Student: The target is a DUF4911 domain-containing protein from Desulfobulbaceae bacterium A2: MHLQEIYLFVDRRRIGWLRFLLEGYEGLASLSTVSRETGLVRLCFPGQRDKELWGLLSDISQIISCGSCKT

The starting binder is a nanobody: QVQLVESGGGLVQPGGSLRLSCAASGFTFSRASMNWYRQVPGQGLEWVTSIFTGGLLAYADSVKGRFTVSRDNPKSTVSLQMNSLKPEDTGVYYCMAYDKYGGGRDHWGQGTQVTVSS

This is the structural model for those sequences.
Amino acid sequence: MHLQEIYLFVDRRRIGWLRFLLEGYEGLASLSTVSRETGLVRLCFPGQRDKELWGLLSDISQIISCGSCKT
Amino acid sequence: QVQLVESGGGLVQPGGSLRLSCAASGFTFSRASMNWYRQVPGQGLEWVTSIFTGGLLAYADSVKGRFTVSRDNPKSTVSLQMNSLKPEDTGVYYCMAYDKYGGGRDHWGQGTQVTVSS
């Protein structure tokens, strides 16, 4: 099993919701908050499940995206 | 009919910057997730970053903090600002579009070469 890490900029008001959702997916990814102020989070997940994670992120992207974040 | 055309690649010294662009046509751009991949010499194809339909940004650990992805839906373009470039960033950079509701196929550009060398 190879663990992979990715970084997301999410709406900070949705971090708790995202963490709860991921816990309900039987540990698909663990979430760490890197910066609450900017909404930067890190997801750690098995690399073999990357398609599953991308599918989930695509489905919820409108809910968790930060409309005011600078990139 | 789907076309993705990358541009902006080139030769740059370590620590330098480049800005890649990808012009898209032939599909509903605002509905697609847009992705950057790279083919590094001696390695397989590597995911770099994605920008999803809602503007959600995702970065690989290797580029986080150095690369910034953005999209301009009215102009059907996606851009990759690459700062603090390292020799290991050398490779061919591909733009890829995925529209779950457009047949579920990946659409790839032809790539643009980025070379980071002194």

How does it sit?

Tutor: Every structure and effect on binding here is a computed prediction, not a measurement. Numbering runs sequentially along each chain. In CDR2, binder L57 and Y59 pair backbones with target strand residues F9 and Y7, while binder F52 and L56 rest against a helix at target L57 and S61. Framework W47 covers target I6 and W54, and CDR3's K100 forms a salt bridge with target D59.

Student: The first trial combines S50D and G54E. Binder S50 grazes target W54, and binder G54's backbone hydrogen-bonds to target S65. What happens?

Tutor: It ranks far worse than the baseline, our best design so far, and yields no reliable pose. Either new carboxylate may be costly to bury.

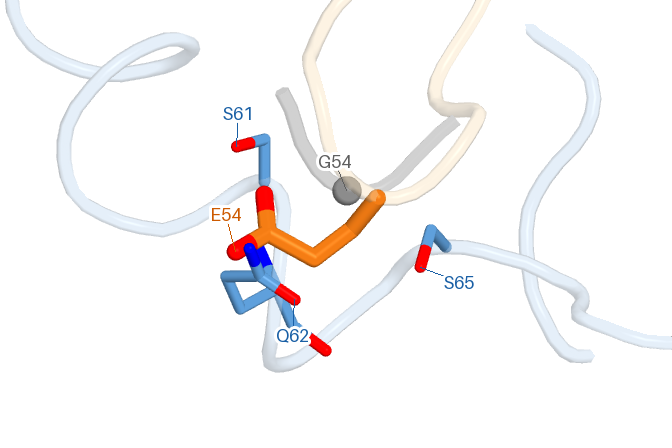
G54E laid onto the earlier pose near target S61, Q62 and S65, with the old side chain gray, the new orange and target residues blue. Each close-up shows one of several predicted models, with close polar atoms joined by dashes; the text goes by what most predictions agree on, which may be fewer bonds.

Student: What about L57V with A58E? Binder L57 pairs with target F9 and touches T71; binder A58 brushes target Y7 and L8.

Tutor: Far worse, with no dependable pose. Glutamate may crowd the paired strands, though valine could contribute.

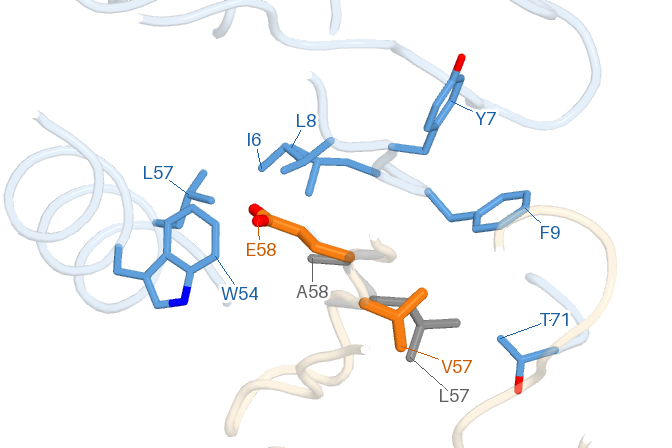
L57V and A58E laid onto the earlier pose near target Y7, L8, F9 and T71.

Student: And G54A with K100L, replacing the residues bonded to target S65 and D59?

Tutor: That ranks worse. Alanine keeps the backbone bond and adds contact with target S61 and Q62, but leucine hardly reaches target S58 and D59. Losing the salt bridge may matter.

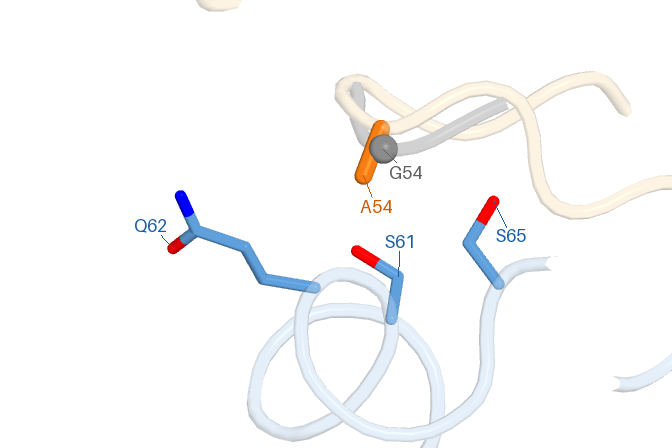
G54A with target S61, Q62 and S65.

Student: Next are F52E and A58M. Binder F52 lies against target L57, S58 and S61, and binder A58 skims the strand.

Tutor: The pair ranks far worse, leaving the pose uncertain. Trading an aromatic ring for a charge probably sacrifices packing, and methionine may not fit.

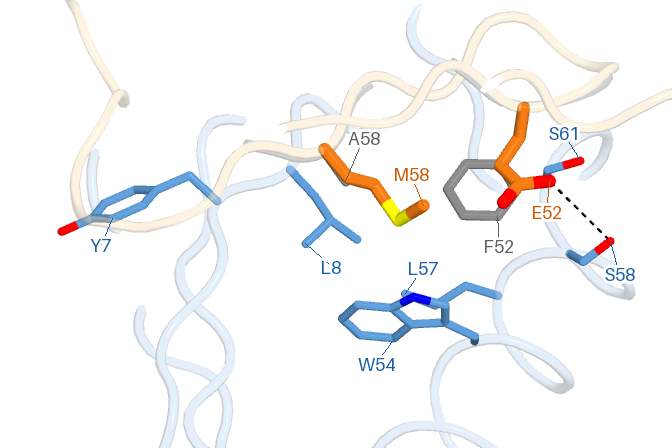
F52E and A58M near target Y7, L8, L57, S58 and S61.

Student: How about K100H and D106E? Binder K100 pairs with target D59, while binder D106 has no lasting contact.

Tutor: This ranks better and becomes the baseline. Histidine settles against target G55 and S58, and the longer glutamate makes a salt bridge with target K51. Either or both could outweigh the lost bridge.

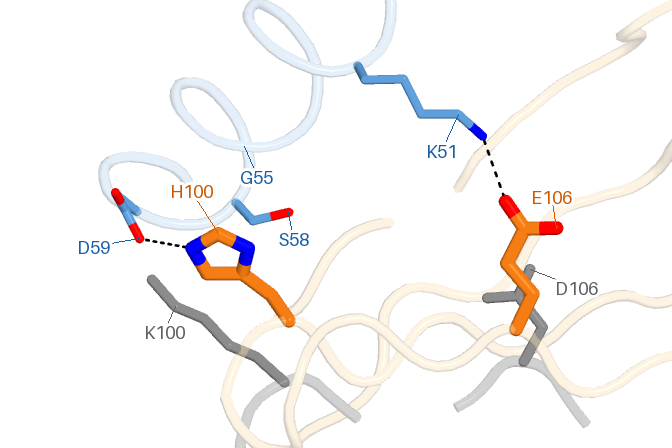
K100H and D106E with target K51, G55, S58 and D59.

Student: Then G54Q and H100L, where glycine bonds to target S65 and histidine covers target G55 and S58?

Tutor: They rank far worse, without a trustworthy pose. Glutamine may crowd the helix's end, but leucine shares the suspicion.

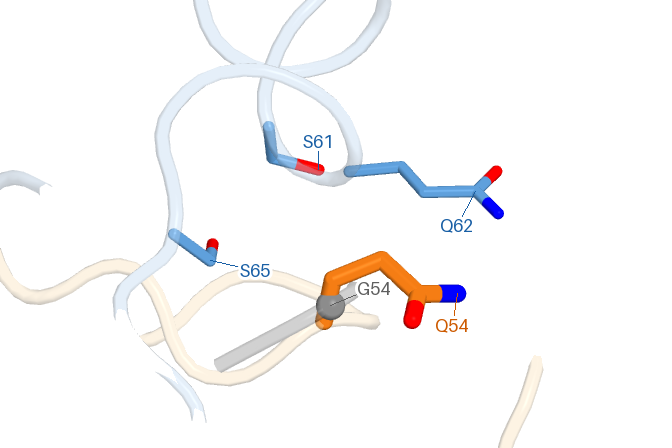
G54Q near target S61, Q62 and S65.

Student: What does L56M do alone? That leucine nestles among target L57, S61 and I64.

Tutor: It ranks far worse. Methionine keeps those neighbours and adds target V10, so the contacts don't explain it. Leucine's branched shape may simply fit better.

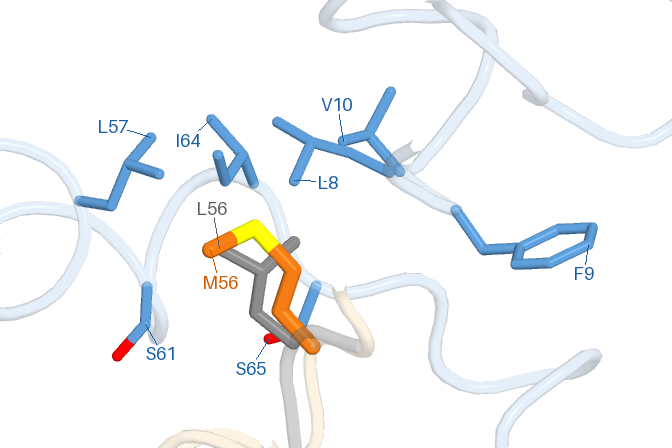
L56M with target V10, L57, S61 and I64.

Student: And L56F at that same spot, with H100R replacing the ring against target G55 and S58?

Tutor: Far worse again, and no convincing pose emerges. Phenylalanine may be too bulky, although arginine's effect is not isolated.

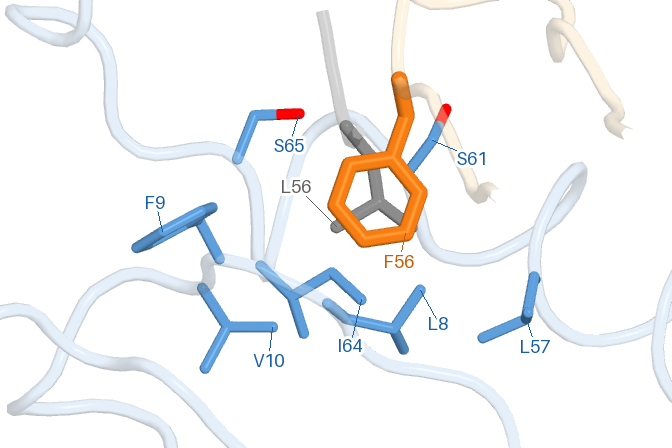
L56F near target L57, S61 and I64.

Student: Now G55A and A58V. Binder G55 just brushes target S65, as binder A58 does target Y7 and L8.

Tutor: The design ranks worse. Alanine still only grazes target S65, while valine presses on target I6 and L8. Perhaps valine is too large, or the loop needs glycine's flexibility.

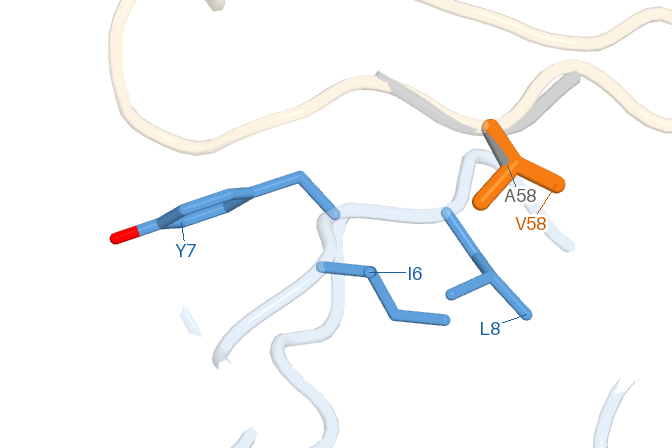
A58V with target I6, Y7 and L8.

Student: What about T53P, where binder T53 hydrogen-bonds to target S61?

Tutor: It ranks better and joins the baseline. Proline meets target S58, which binder H100 leaves. Binder N35 gains a hydrogen bond to target W54, binder S50 packs against that ring, and binder L56 reaches target L8. Proline may stiffen CDR2 in a suitable shape.

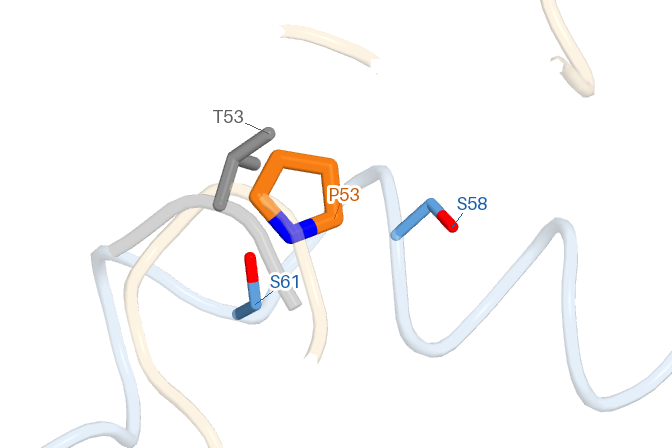
T53P with target S58 and S61.

Student: And A58Q alone? The alanine lightly touches target I6, Y7 and L8.

Tutor: It ranks far worse, with no credible pose. A long polar side chain probably lacks room in this hydrophobic spot.

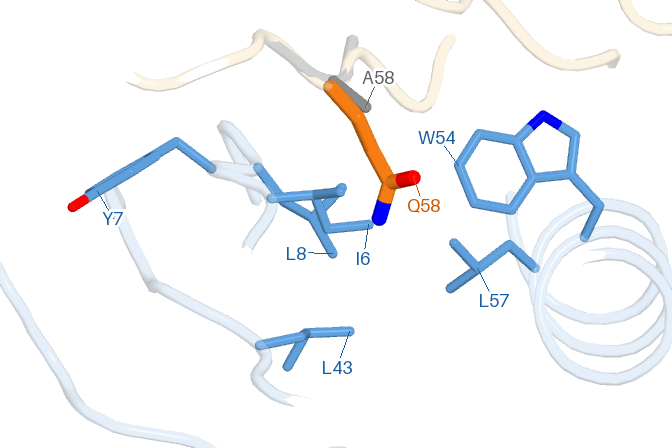
A58Q laid onto the earlier pose near target I6, Y7 and L8.

Student: What of L56Y? The leucine now contacts target L8, L57, S61 and I64.

Tutor: The ranking is far worse. The binder adopts a different pose, with tyrosine bonding to target K51's backbone and lying on target W54, G55 and S58. The original pocket apparently cannot house it.

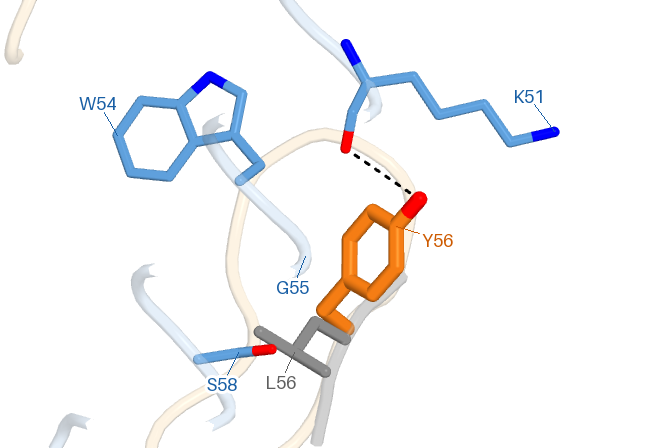
L56Y near target K51, W54, G55 and S58, with the old binder laid onto the new pose.

Student: Next come G54T and G55S. Binder G54's backbone bonds to target S61 and S65, and binder G55 skims the latter.

Tutor: Together they rank far worse. Threonine adds hydrogen bonds around target S61, Q62 and S65, but serine makes no stable contact. Binder S50 and Y98 lose packing on target W54, and binder L56 leaves target L8. Replacing the glycines may distort the loop.

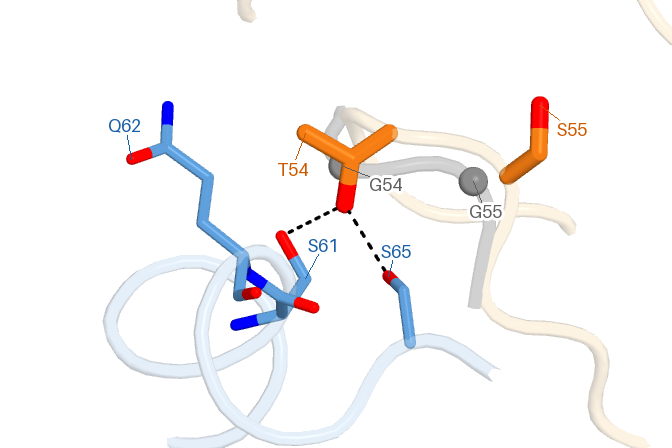
G54T and G55S near target S61, Q62 and S65.

Student: How about Y59K and Y98V? Binder Y59 pairs with target Y7 and covers F9; binder Y98 rests on target K51 and W54.

Tutor: Far worse. Lysine keeps the backbone pairing and bonds to target T71's backbone, but gives up F9, while valine loses steady contact. Both aromatic surfaces may be missed.

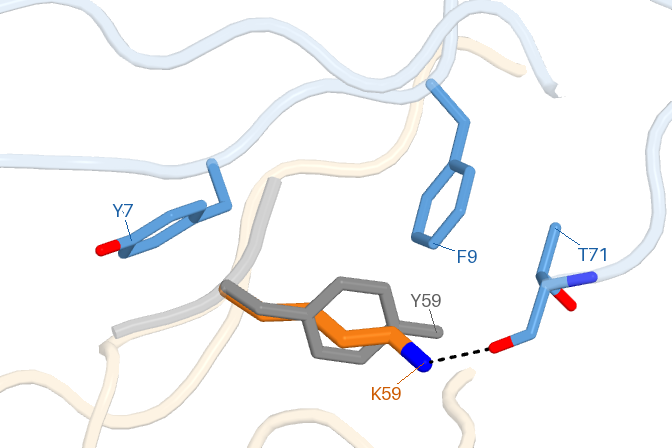
Y59K with target Y7, F9 and T71.

Student: And H100T with Y101T? The histidine touches target G55, and the tyrosine hydrogen-bonds to target D59.

Tutor: That ranks far worse. Neither threonine keeps a steady contact, probably being too short, and binder N35 and S50 lose interactions with target W54.

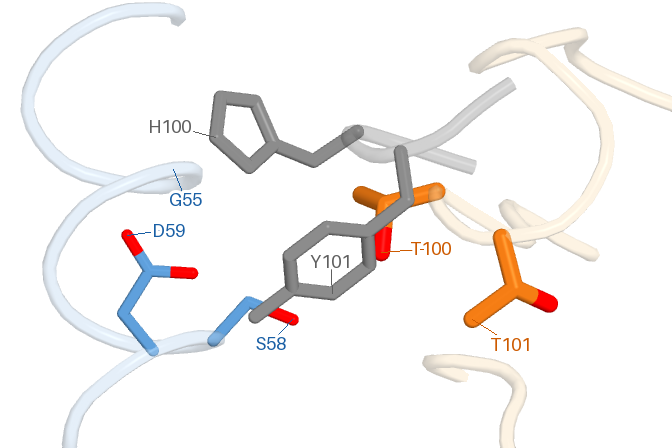
H100T and Y101T near target G55, S58 and D59.

Student: What about S33R and Y101D? Binder S33 grazes target W54 and S58, and binder Y101 bonds to target D59.

Tutor: The ranking is about level, so the baseline stays. Arginine lies on target W54, while aspartate finds no lasting partner. The tyrosine's bond may be dispensable, or gains may offset losses.

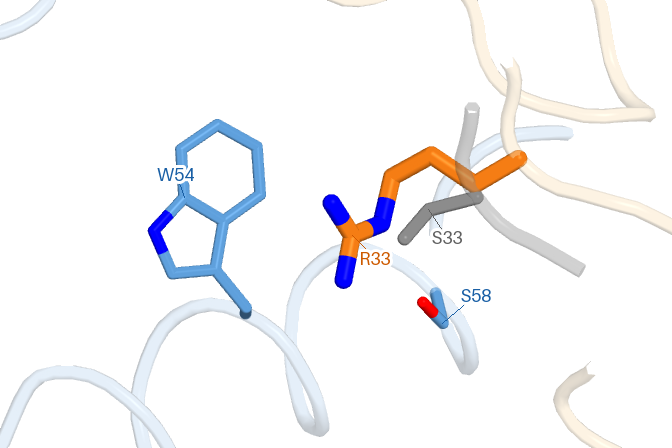
S33R with target W54 and S58.

Student: Then L56S and L57F, changing the leucine in the pocket by target I64 and the one paired with target F9?

Tutor: They rank far worse. Phenylalanine keeps the pairing and packs against target F9, but serine retains only target I64. An underfilled pocket is the likely cost.

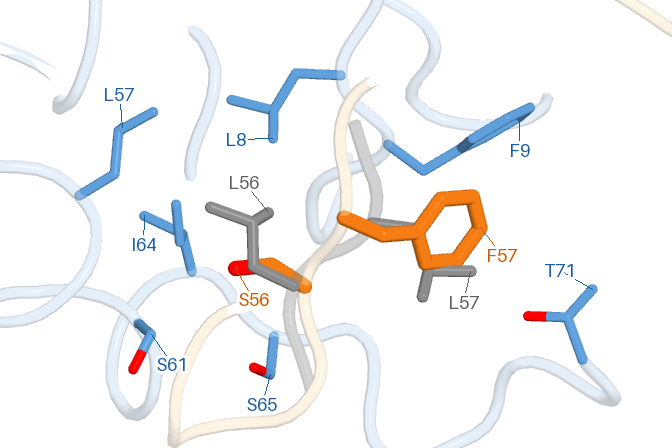
L56S and L57F near target L8, F9, L57, S61 and I64.

Student: And S33A with S50V? Binder S33 brushes target W54 and S58; binder S50 both packs against and hydrogen-bonds to target W54.

Tutor: This ranks better, and both carry forward. Alanine's contact stays light, valine sits on target W54, and binder A58 now packs against target I6 and L8. Less polar surroundings may suit the tryptophan, though neither substitution is isolated.

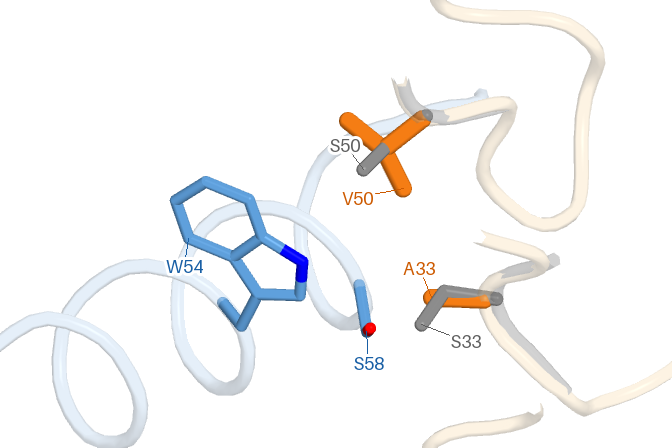
S33A and S50V with target W54 and S58.

Student: What does Y98L do, given that the tyrosine lies on target K51 and W54?

Tutor: It ranks far worse. Leucine touches both, but binder K64 loses target L40 and binder H100 loses target S58. A broad ring may seat the binder better.

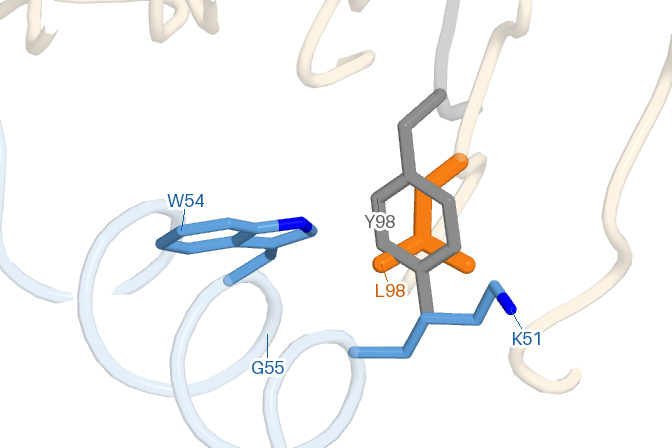
Y98L with target K51, W54 and G55.

Student: Which design is best overall?

Tutor: The one carrying S33A, S50V, T53P, K100H and D106E. It ranks far better than the start, with a confidently predicted interface: QVQLVESGGGLVQPGGSLRLSCAASGFTFSRAAMNWYRQVPGQGLEWVTVIFPGGLLAYADSVKGRFTVSRDNPKSTVSLQMNSLKPEDTGVYYCMAYDHYGGGREHWGQGTQVTVSS

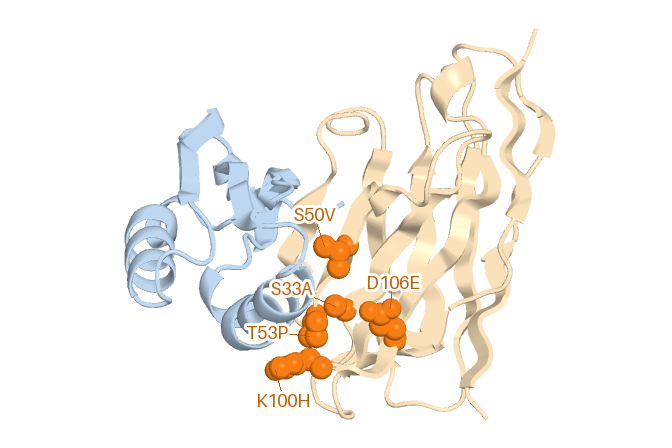
The final complex, target pale blue and binder pale orange, with side chains that differ from the start as orange spheres.

Student: So what does this target want?

Tutor: The predictions favor backbone pairing of binder L57 and Y59 with target F9 and Y7, with small A58 between them and leucine at binder 56 filling the pocket around target L8, L57 and I64. They favor surrounding target W54 with binder W47, V50, F52 and Y98, plus a hydrogen bond from binder N35. Proline suits binder 53, and the best design keeps glycines at binder 54 and 55. In CDR3, H100 against the helix and E106 reaching target K51 are favored as a pair.

They argue against reshaping binder L56, enlarging binder A58 or removing binder Y98's ring. Acidic residues in CDR2 also fare badly, though always alongside another substitution. Extra contacts alone do not ensure better predicted binding.